# Editing a minibinder against a Myxococcales cell wall hydrolase

Target, a cell wall hydrolase from a Myxococcales bacterium (possibly a single domain): MANPKHLTPEEMYALAAFSILEGSPDLADTHAQLKVAAVVINRTNASNWKREFGSGVLDQLFARGQFEVQTRYGLDREDFGSLDLAAQALADAKAGLSAQWAREKMINFMRDAANTEKYTAAATEIGDATGFRGDGRTNTFRRESRYDDANIGSKQPSSLVVDWPRGTTPPF

Starting binder, 79 residues: MLRALLDFLERLRRRVQRAQREVIAIWDEARGYGPGGSGRRRPEKLSPEEEAIYRAIQFFRRPARILYLLEQIVERLMR

Predicted complex (target, then binder):
């Protein structure tokens, strides 16, 4: 049985925002969002991706040119230091999305990412994929390179959970 | 009154964001297709032109974020 992957709040906020932006036009479709997140996790485990961009979730998310939404809107690590900042960044990047709605969608993502059944369903569906391509409605997932480690998907965690700093209250 | 300060900060942030959107339009033209992230990645490094446009986008993003943080402080003081 795989173990949960523990993310910092910053890592989770950035992962949630990027996954929501890339996942689906339907912001209620957290399954589509979790599949994007699982690709990011695969990249953190893939030899070529780690060598090129680094082994951390933030390294992969902020790799210049890898996420069009990051470069197009100028997102950086400082946008994700708190849930409210991250929700505002998401709302700034998504036309018609208020910060209040963005915050709600991020909370929904984080709850589903922490749910073993929901996360493993998404992770299993994408398998070893390290890339995806959308047609404006749905994403198609693919392995970017045959140079990546075999069975990268077998290194997926059971869920993604936040390590809240000791002595703090989770914002939700 | 703090309400007037909050309104001023919001207006200023909106002006900065409008300027940013003008630069984003230039980015969209440079990428050869409209916004809407098709998932059709341009896989490699940004060209020098794209790099310059990206830095201009960040130039406006950063002050917009600062203004938002100031708005949050003012709202907290109004409670």
């Amino acid at each position: 049985m795989a173990n949960p992957k523990h993310l910092t709040p910053e890592e989770m906020y950035a992962l949630a925002a990027f996954s929501i932006l890339e996942g689906s036009p339907d912001l209620a479709d957290t399954h589509a969002q979790l599949k994007v997140a699982a690709v990011v996790i695969n990249r953190t485990n893939a030899s070529n991706w780690k060598r090129e961009f680094g082994s951390g979730v933030l390294d992969q998310l902020f790799a210049r040119g890898q996420f069009e939404v990051q470069t197009r809107y100028g997102l950086d690590r400082e946008d994700f230091g708190s849930l409210d900042l991250a929700a505002q960044a998401l709302a700034d990047a998504k036309a018609g999305l208020s910060a209040q709605w963005a915050r709600e969608k991020m909370i929904n993502f984080m709850r589903d990412a922490a749910n073993t059944e929901k996360y493993t369903a998404a992770a299993t569906e994408i398998g070893d994929a390290t890339g995806f391509r959308g047609d404006g409605r749905t994403n198609t997932f693919r392995r970017e390179s045959r140079y990546d480690d075999a069975n990268i998907g077998s290194k997926q965690p059971s869920s993604l959970v936040v390590d809240w700093p000791r002595g703090t209250t989770p914002p939700f | 009154m703090l309400r007037a300060l909050l309104d001023f900060l919001e207006r200023l942030r909106r002006r900065v964001q409008r300027a940013q959107r003008e630069v984003i339009a230039i980015w969209d033209e440079a990428r050869g297709y409209g916004p809407g992230g098709s998932g059709r990645r341009r896989p490699e490094k940004l060209s020098p032109e794209e790099e310059a446009i990206y830095r201009a986008i960040q130039f406006f993003r950063r002050p917009a974020r600062i203004l938002y943080l100031l708005e949050q402080i003012v709202e907290r003081l109004m409670r």

The site combined the target stretch from R64 to D79, the helix carrying its L85 and D92, and nearby strands and loops. The binder addressed it with two helices and their connecting loop. All structures and binding outcomes below are computer predictions, not measurements. Each design was compared with the template, the best design up to that point.

## The connecting loop and its flanking helices

Variant D28→Y/R42→I/P43→T/Y68→A was predicted to be a compromised binder. In helix 1, Y28 replaced a salt bridge to target R72 with hydrogen bonds and packing, while A68 in helix 2 hardly reached target L85 and Q88. In the loop, I42 found target W49 and F53, and T43 made no stable contact. The pose shifted, and the new packing apparently did not offset the losses.

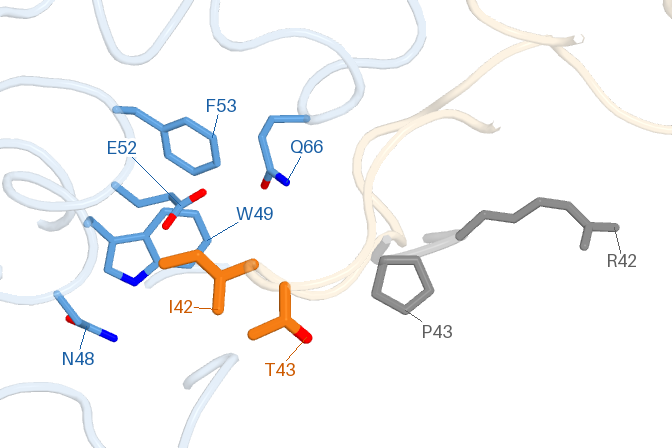
R42→I/P43→T near target W49, F53 and Q66, with the old binder overlaid on the new pose (old side chains gray, new orange, target blue). The close-ups each come from a single predicted structure, whose polar contacts are dashed; the text goes by what most predictions agree on, which may be fewer bonds.

Versus the template, Q20→H/Y54→D bound far worse in the model. H20 preserved helix 1's hydrogen bond to the target Y73 backbone. D54 in helix 2 formed a salt bridge with target R64 but lost the tyrosine's packing there and its hydrogen bond to target Q70, and the pose moved. Charge pairing may have been a poor substitute for a ring.

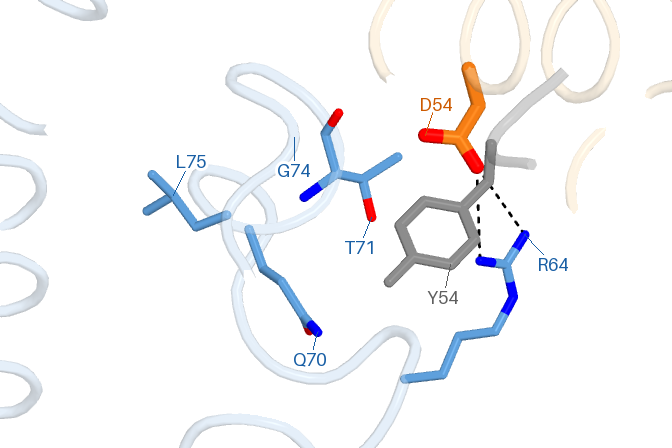
Y54→D beside target R64, Q70 and T71.

The model suggested that R40→S/R42→T/P43→S/R55→E left affinity higher than before. The three loop positions had been largely idle. Now S40 hydrogen-bonded to target E22 and N139, T42 packed against target F67 and F132, and S43 hydrogen-bonded to target E68. They also paired backbone to backbone with target G134, F132 and Q66, respectively, suggesting that small polar residues let the loop lie close. In helix 2, E55 turned a like-charge encounter with target R64 into a salt bridge. No edit could be credited alone, and all four entered the template.

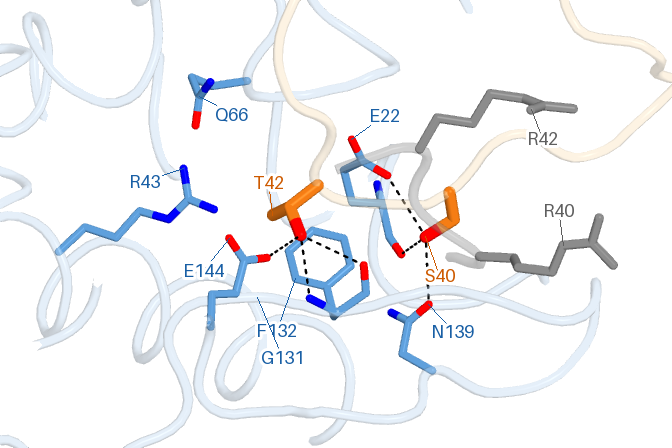
R42→T/R40→S near target E22, F132 and N139, with the old binder overlaid on the new pose.

## Helix 2 and the acidic patch

Model output for R61→Y/Y68→H indicated severely impaired binding. R61 had formed salt bridges with target D79 and D92; tyrosine packed nearby and hydrogen-bonded to the former, but offered no charge. H68 touched target Q88 but no longer target L85. Lost charge pairing and reduced packing could both have contributed.

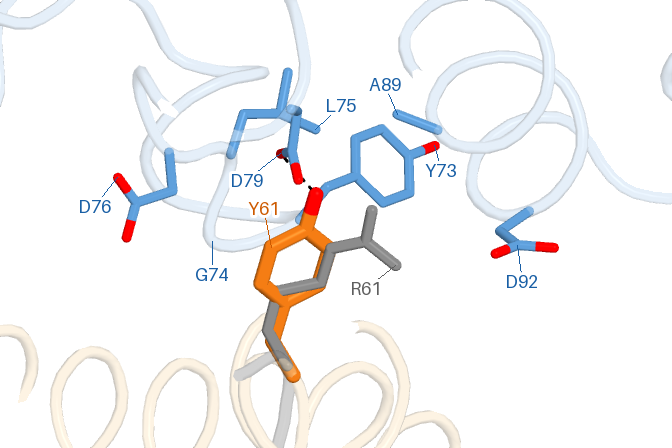
R61→Y among target G74, D79 and D92.

Variant R65→Y/L69→S behaved in the model as a much weaker binder. Y65 retained the arginine's packing but not its salt bridges to target D76, E78 and D79, and S69 only grazed target L85, which leucine had covered. This acidic cluster probably needed a positive partner.

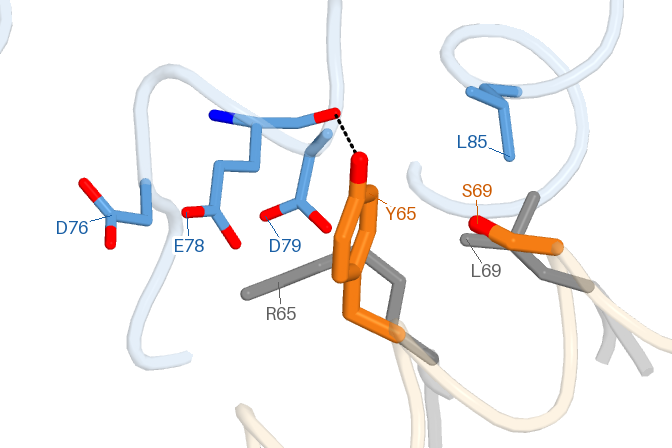
R65→Y/L69→S facing target D76, E78, D79 and L85.

## Helix 1 and the loop

Relative to the template, Q17→S/L46→I was predicted to bind worse. S17 still hydrogen-bonded to target D92. In the loop, leucine had lain against target R64, G65 and T71, whereas isoleucine, which branches nearer the backbone, reached only the first. The pose shifted, and helix 1 lost contacts with target E68, R72 and Y73.

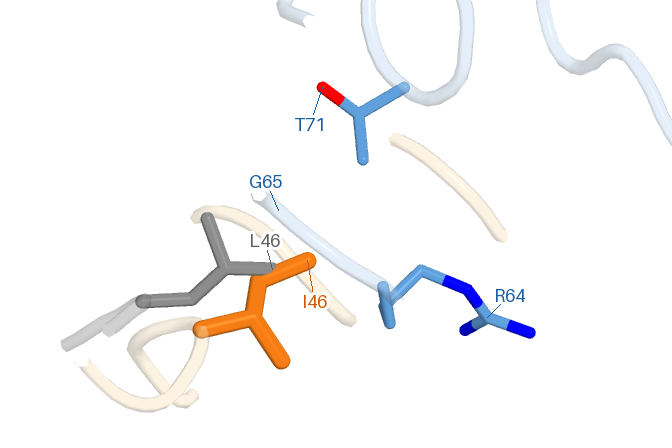
L46→I beside target R64, G65 and T71.

Modelling indicated that Q17→I/G39→Y raised affinity. I17 exchanged a hydrogen bond to target D92 for packing, and Y39 rested on target D135 and G136, where glycine had offered no side chain. Binder R21 also gained contacts with the target D92 backbone and A95. Added surface contact was a plausible cause, and both edits were carried forward.

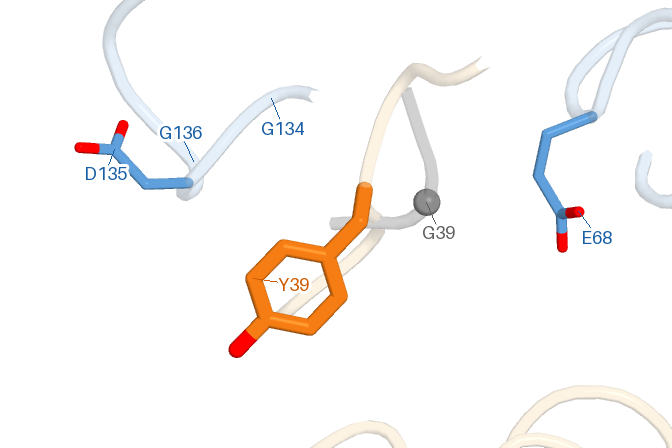
G39→Y near target G134, D135 and G136.

For R21→N/S40→Y, the model returned impaired binding. N21 lost the arginine's contacts. Y40 kept its backbone pairing with target G134 and reached target V69, but gave up hydrogen bonds to target N139 and the E22 backbone. Neighbouring binder R41 lost its salt bridge to target E68, suggesting that the bulky ring disturbed the loop.

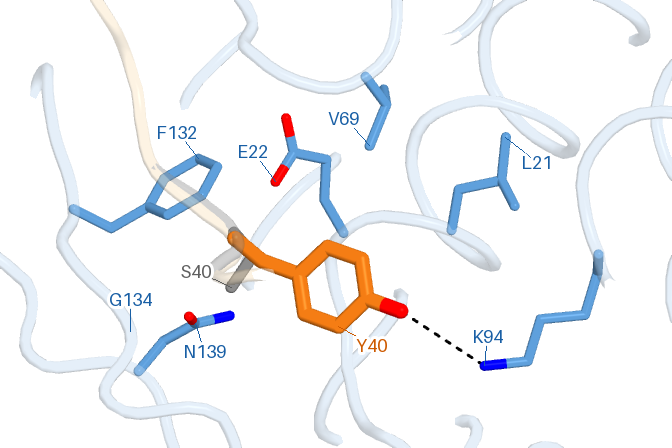
S40→Y among target E22, V69, G134 and N139.

## Contacts around target R64 to Y73

Variant I24→T/R31→V/E51→R/Y54→H emerged as a severely compromised binder in the prediction. T24 stayed against target R72 and Y73, and H54 against target Q70 and T71, although not R64. V31 lost the salt bridge to target E68, and R51 faced target R64 with like charge where glutamate had paired with it. The charge changes offered the simplest explanation.

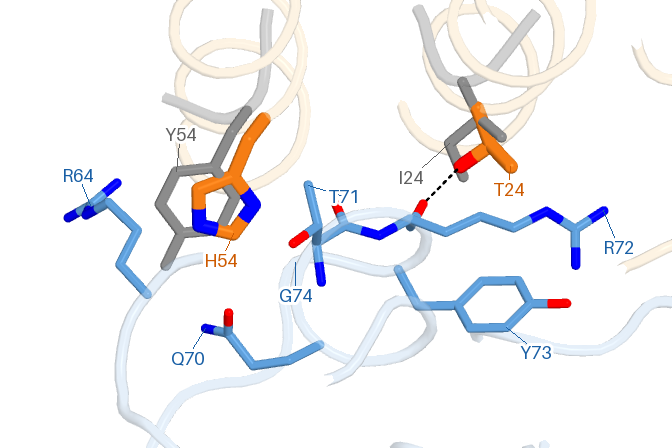
Y54→H/I24→T along target R64 and Q70 to Y73.

Against the template, R31→F/S40→N/S43→T/R61→H was computed to bind much worse. F31 made no lasting contact, and H61 hydrogen-bonded to target D79 without arginine's salt bridges. N40 and T43 lost the serines' hydrogen bonds, including the backbone pairing with target G134 and Q66. Even modest extra bulk may have unseated the loop, although both helices were also altered.

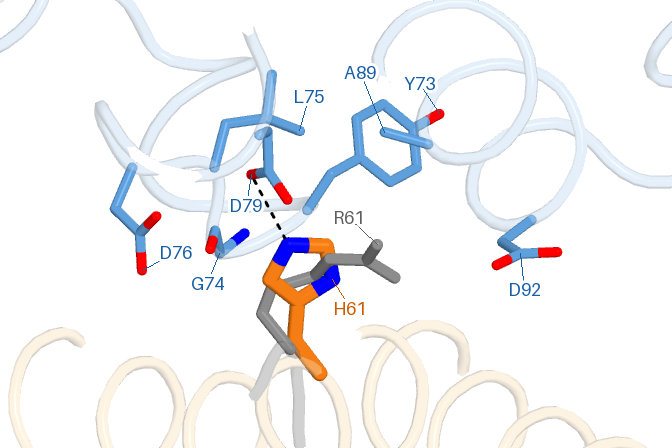
R61→H among target G74, D79 and D92.

The model suggested that W27→Q/T42→L/Y54→W/R65→D left affinity far lower. It found no reliable binding pose, so new contacts could not be assigned. The edits removed the tryptophan lying across target E68, T71 and R72, enlarged the residues facing target F132 and Q70, and introduced a negative charge opposite the acidic cluster. Any of these could have been responsible.

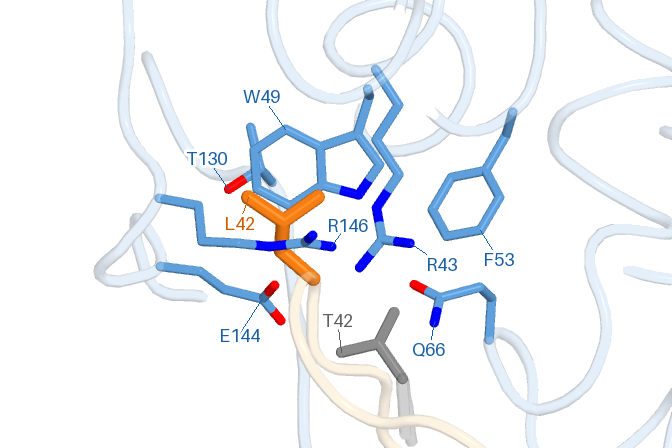
T42→L near target R43, W49 and F53, with the variant overlaid on the template's pose.

## Contacts around target D92

Predictions for I17→L/R21→Q showed essentially unaltered binding, and the template was kept. L17 lay against target D92 as isoleucine had. Q21 lost the contacts with the target D92 backbone and A95, which therefore seemed dispensable. By inference, S40→Y was the likelier liability in the earlier R21→N/S40→Y design.

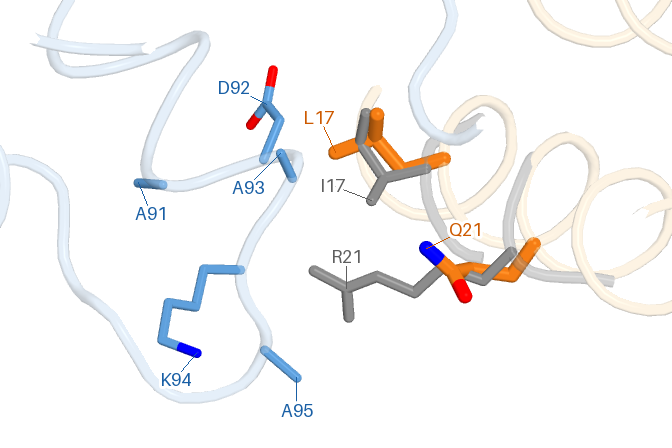
R21→Q/I17→L beside target D92 and A95.

Variant R13→F/Q20→K/R61→H/R65→G was modelled as a far poorer binder. F13 lost a salt bridge to target D92, K20 lost the hydrogen bond to the target Y73 backbone, and G65 made no stable contact. In a shifted pose, H61 bonded to the backbone at target T71, R72 and G74. Removing these arginines probably released the binder from the acidic patch.

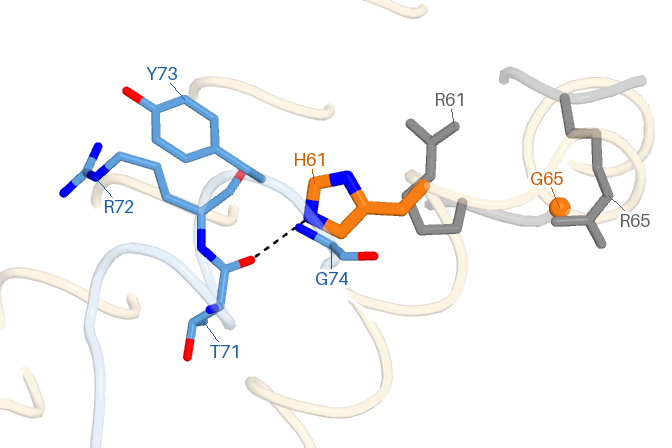
R61→H/R65→G with target T71 to G74, with the old binder overlaid on the new pose.

Compared with the template, R13→Y/R21→Y/R61→L/R65→Q was expected to bind far worse. No dependable pose emerged. Every edit replaced an arginine with a neutral residue, removing the partners of target D76, E78, D79 and D92, consistent with a need for positive charge on this face.

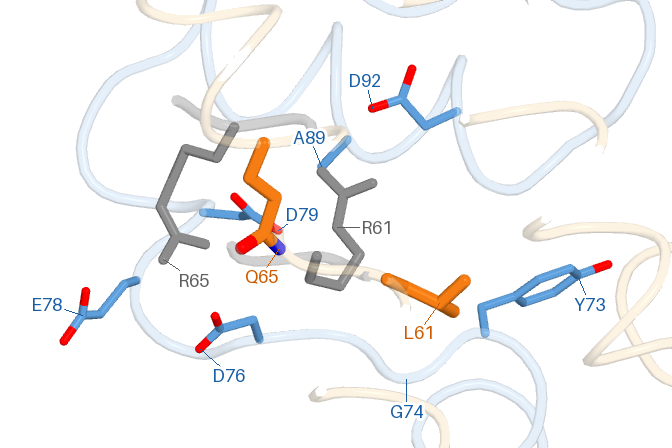
R65→Q/R61→L near target D76, E78, D79 and D92, with the variant overlaid on the template's pose.

## Side chains along the central target stretch

According to the model, I24→V/R31→M sharply lowered affinity. The shorter V24 still met target R72 but no longer Y73, and uncharged M31 lost the salt bridge to target E68. Both helix 1 edits removed a contact, and their effects could not be separated.

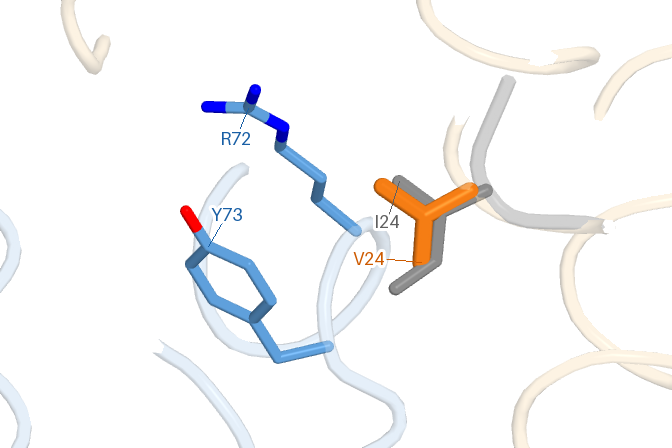
I24→V beside target R72 and Y73.

Model output for Y39→K/Y54→H indicated little change in binding, and neither edit was adopted. K39 remained against target D135, though not G136. H54 preserved packing on target R64, Q70 and T71, with a hydrogen bond to the T71 backbone replacing that to Q70. A smaller ring thus appeared sufficient, pointing to the other edits in the earlier design containing Y54→H.

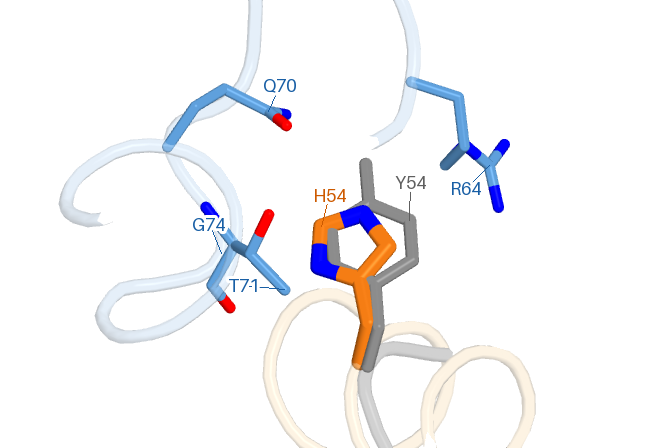
Y54→H beside target R64, Q70 and T71.

## What the target favored

The best design carried Q17→I/G39→Y/R40→S/R42→T/P43→S/R55→E. It had a confidently modelled interface and was predicted to bind far better than the starting binder.

Final sequence: MLRALLDFLERLRRRVIRAQREVIAIWDEARGYGPGGSYSRTSEKLSPEEEAIYEAIQFFRRPARILYLLEQIVERLMR

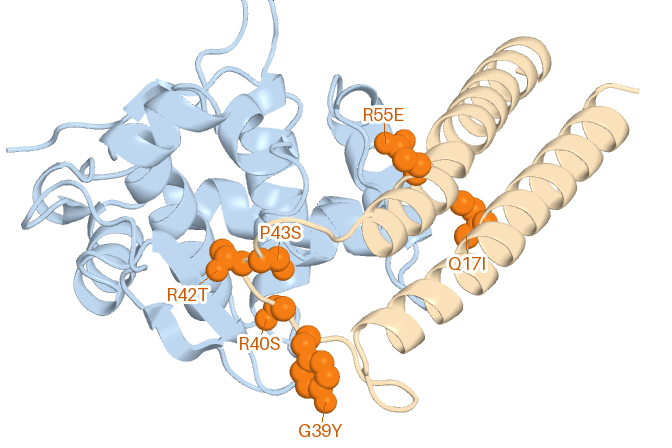
The final complex, with the target pale blue, the binder pale orange and side chains that differ from the start as orange spheres.

Because edits always came in groups, preferences at single positions remain inferences. The predictions favored matched charges: binder R61 and R65 against target D76, E78, D79 and D92, binder R31 against target E68, and binder E51 and E55 against target R64. Every design that replaced R31, R61 or R65 had much weaker predicted binding.

They also favored small polar residues at binder positions 40, 42 and 43, where the loop paired with the target backbone. Packing came from binder I24, W27 and L46 along target R64 to Y73, and from a ring at binder position 54, either tyrosine or histidine. Binder positions 17, 21 and 39 tolerated some variation.

The predictions argued against neutralizing the arginines of helix 2, placing positive charge beside target R64, enlarging the loop's small residues, or trimming the side chains that covered target Y73 and L85.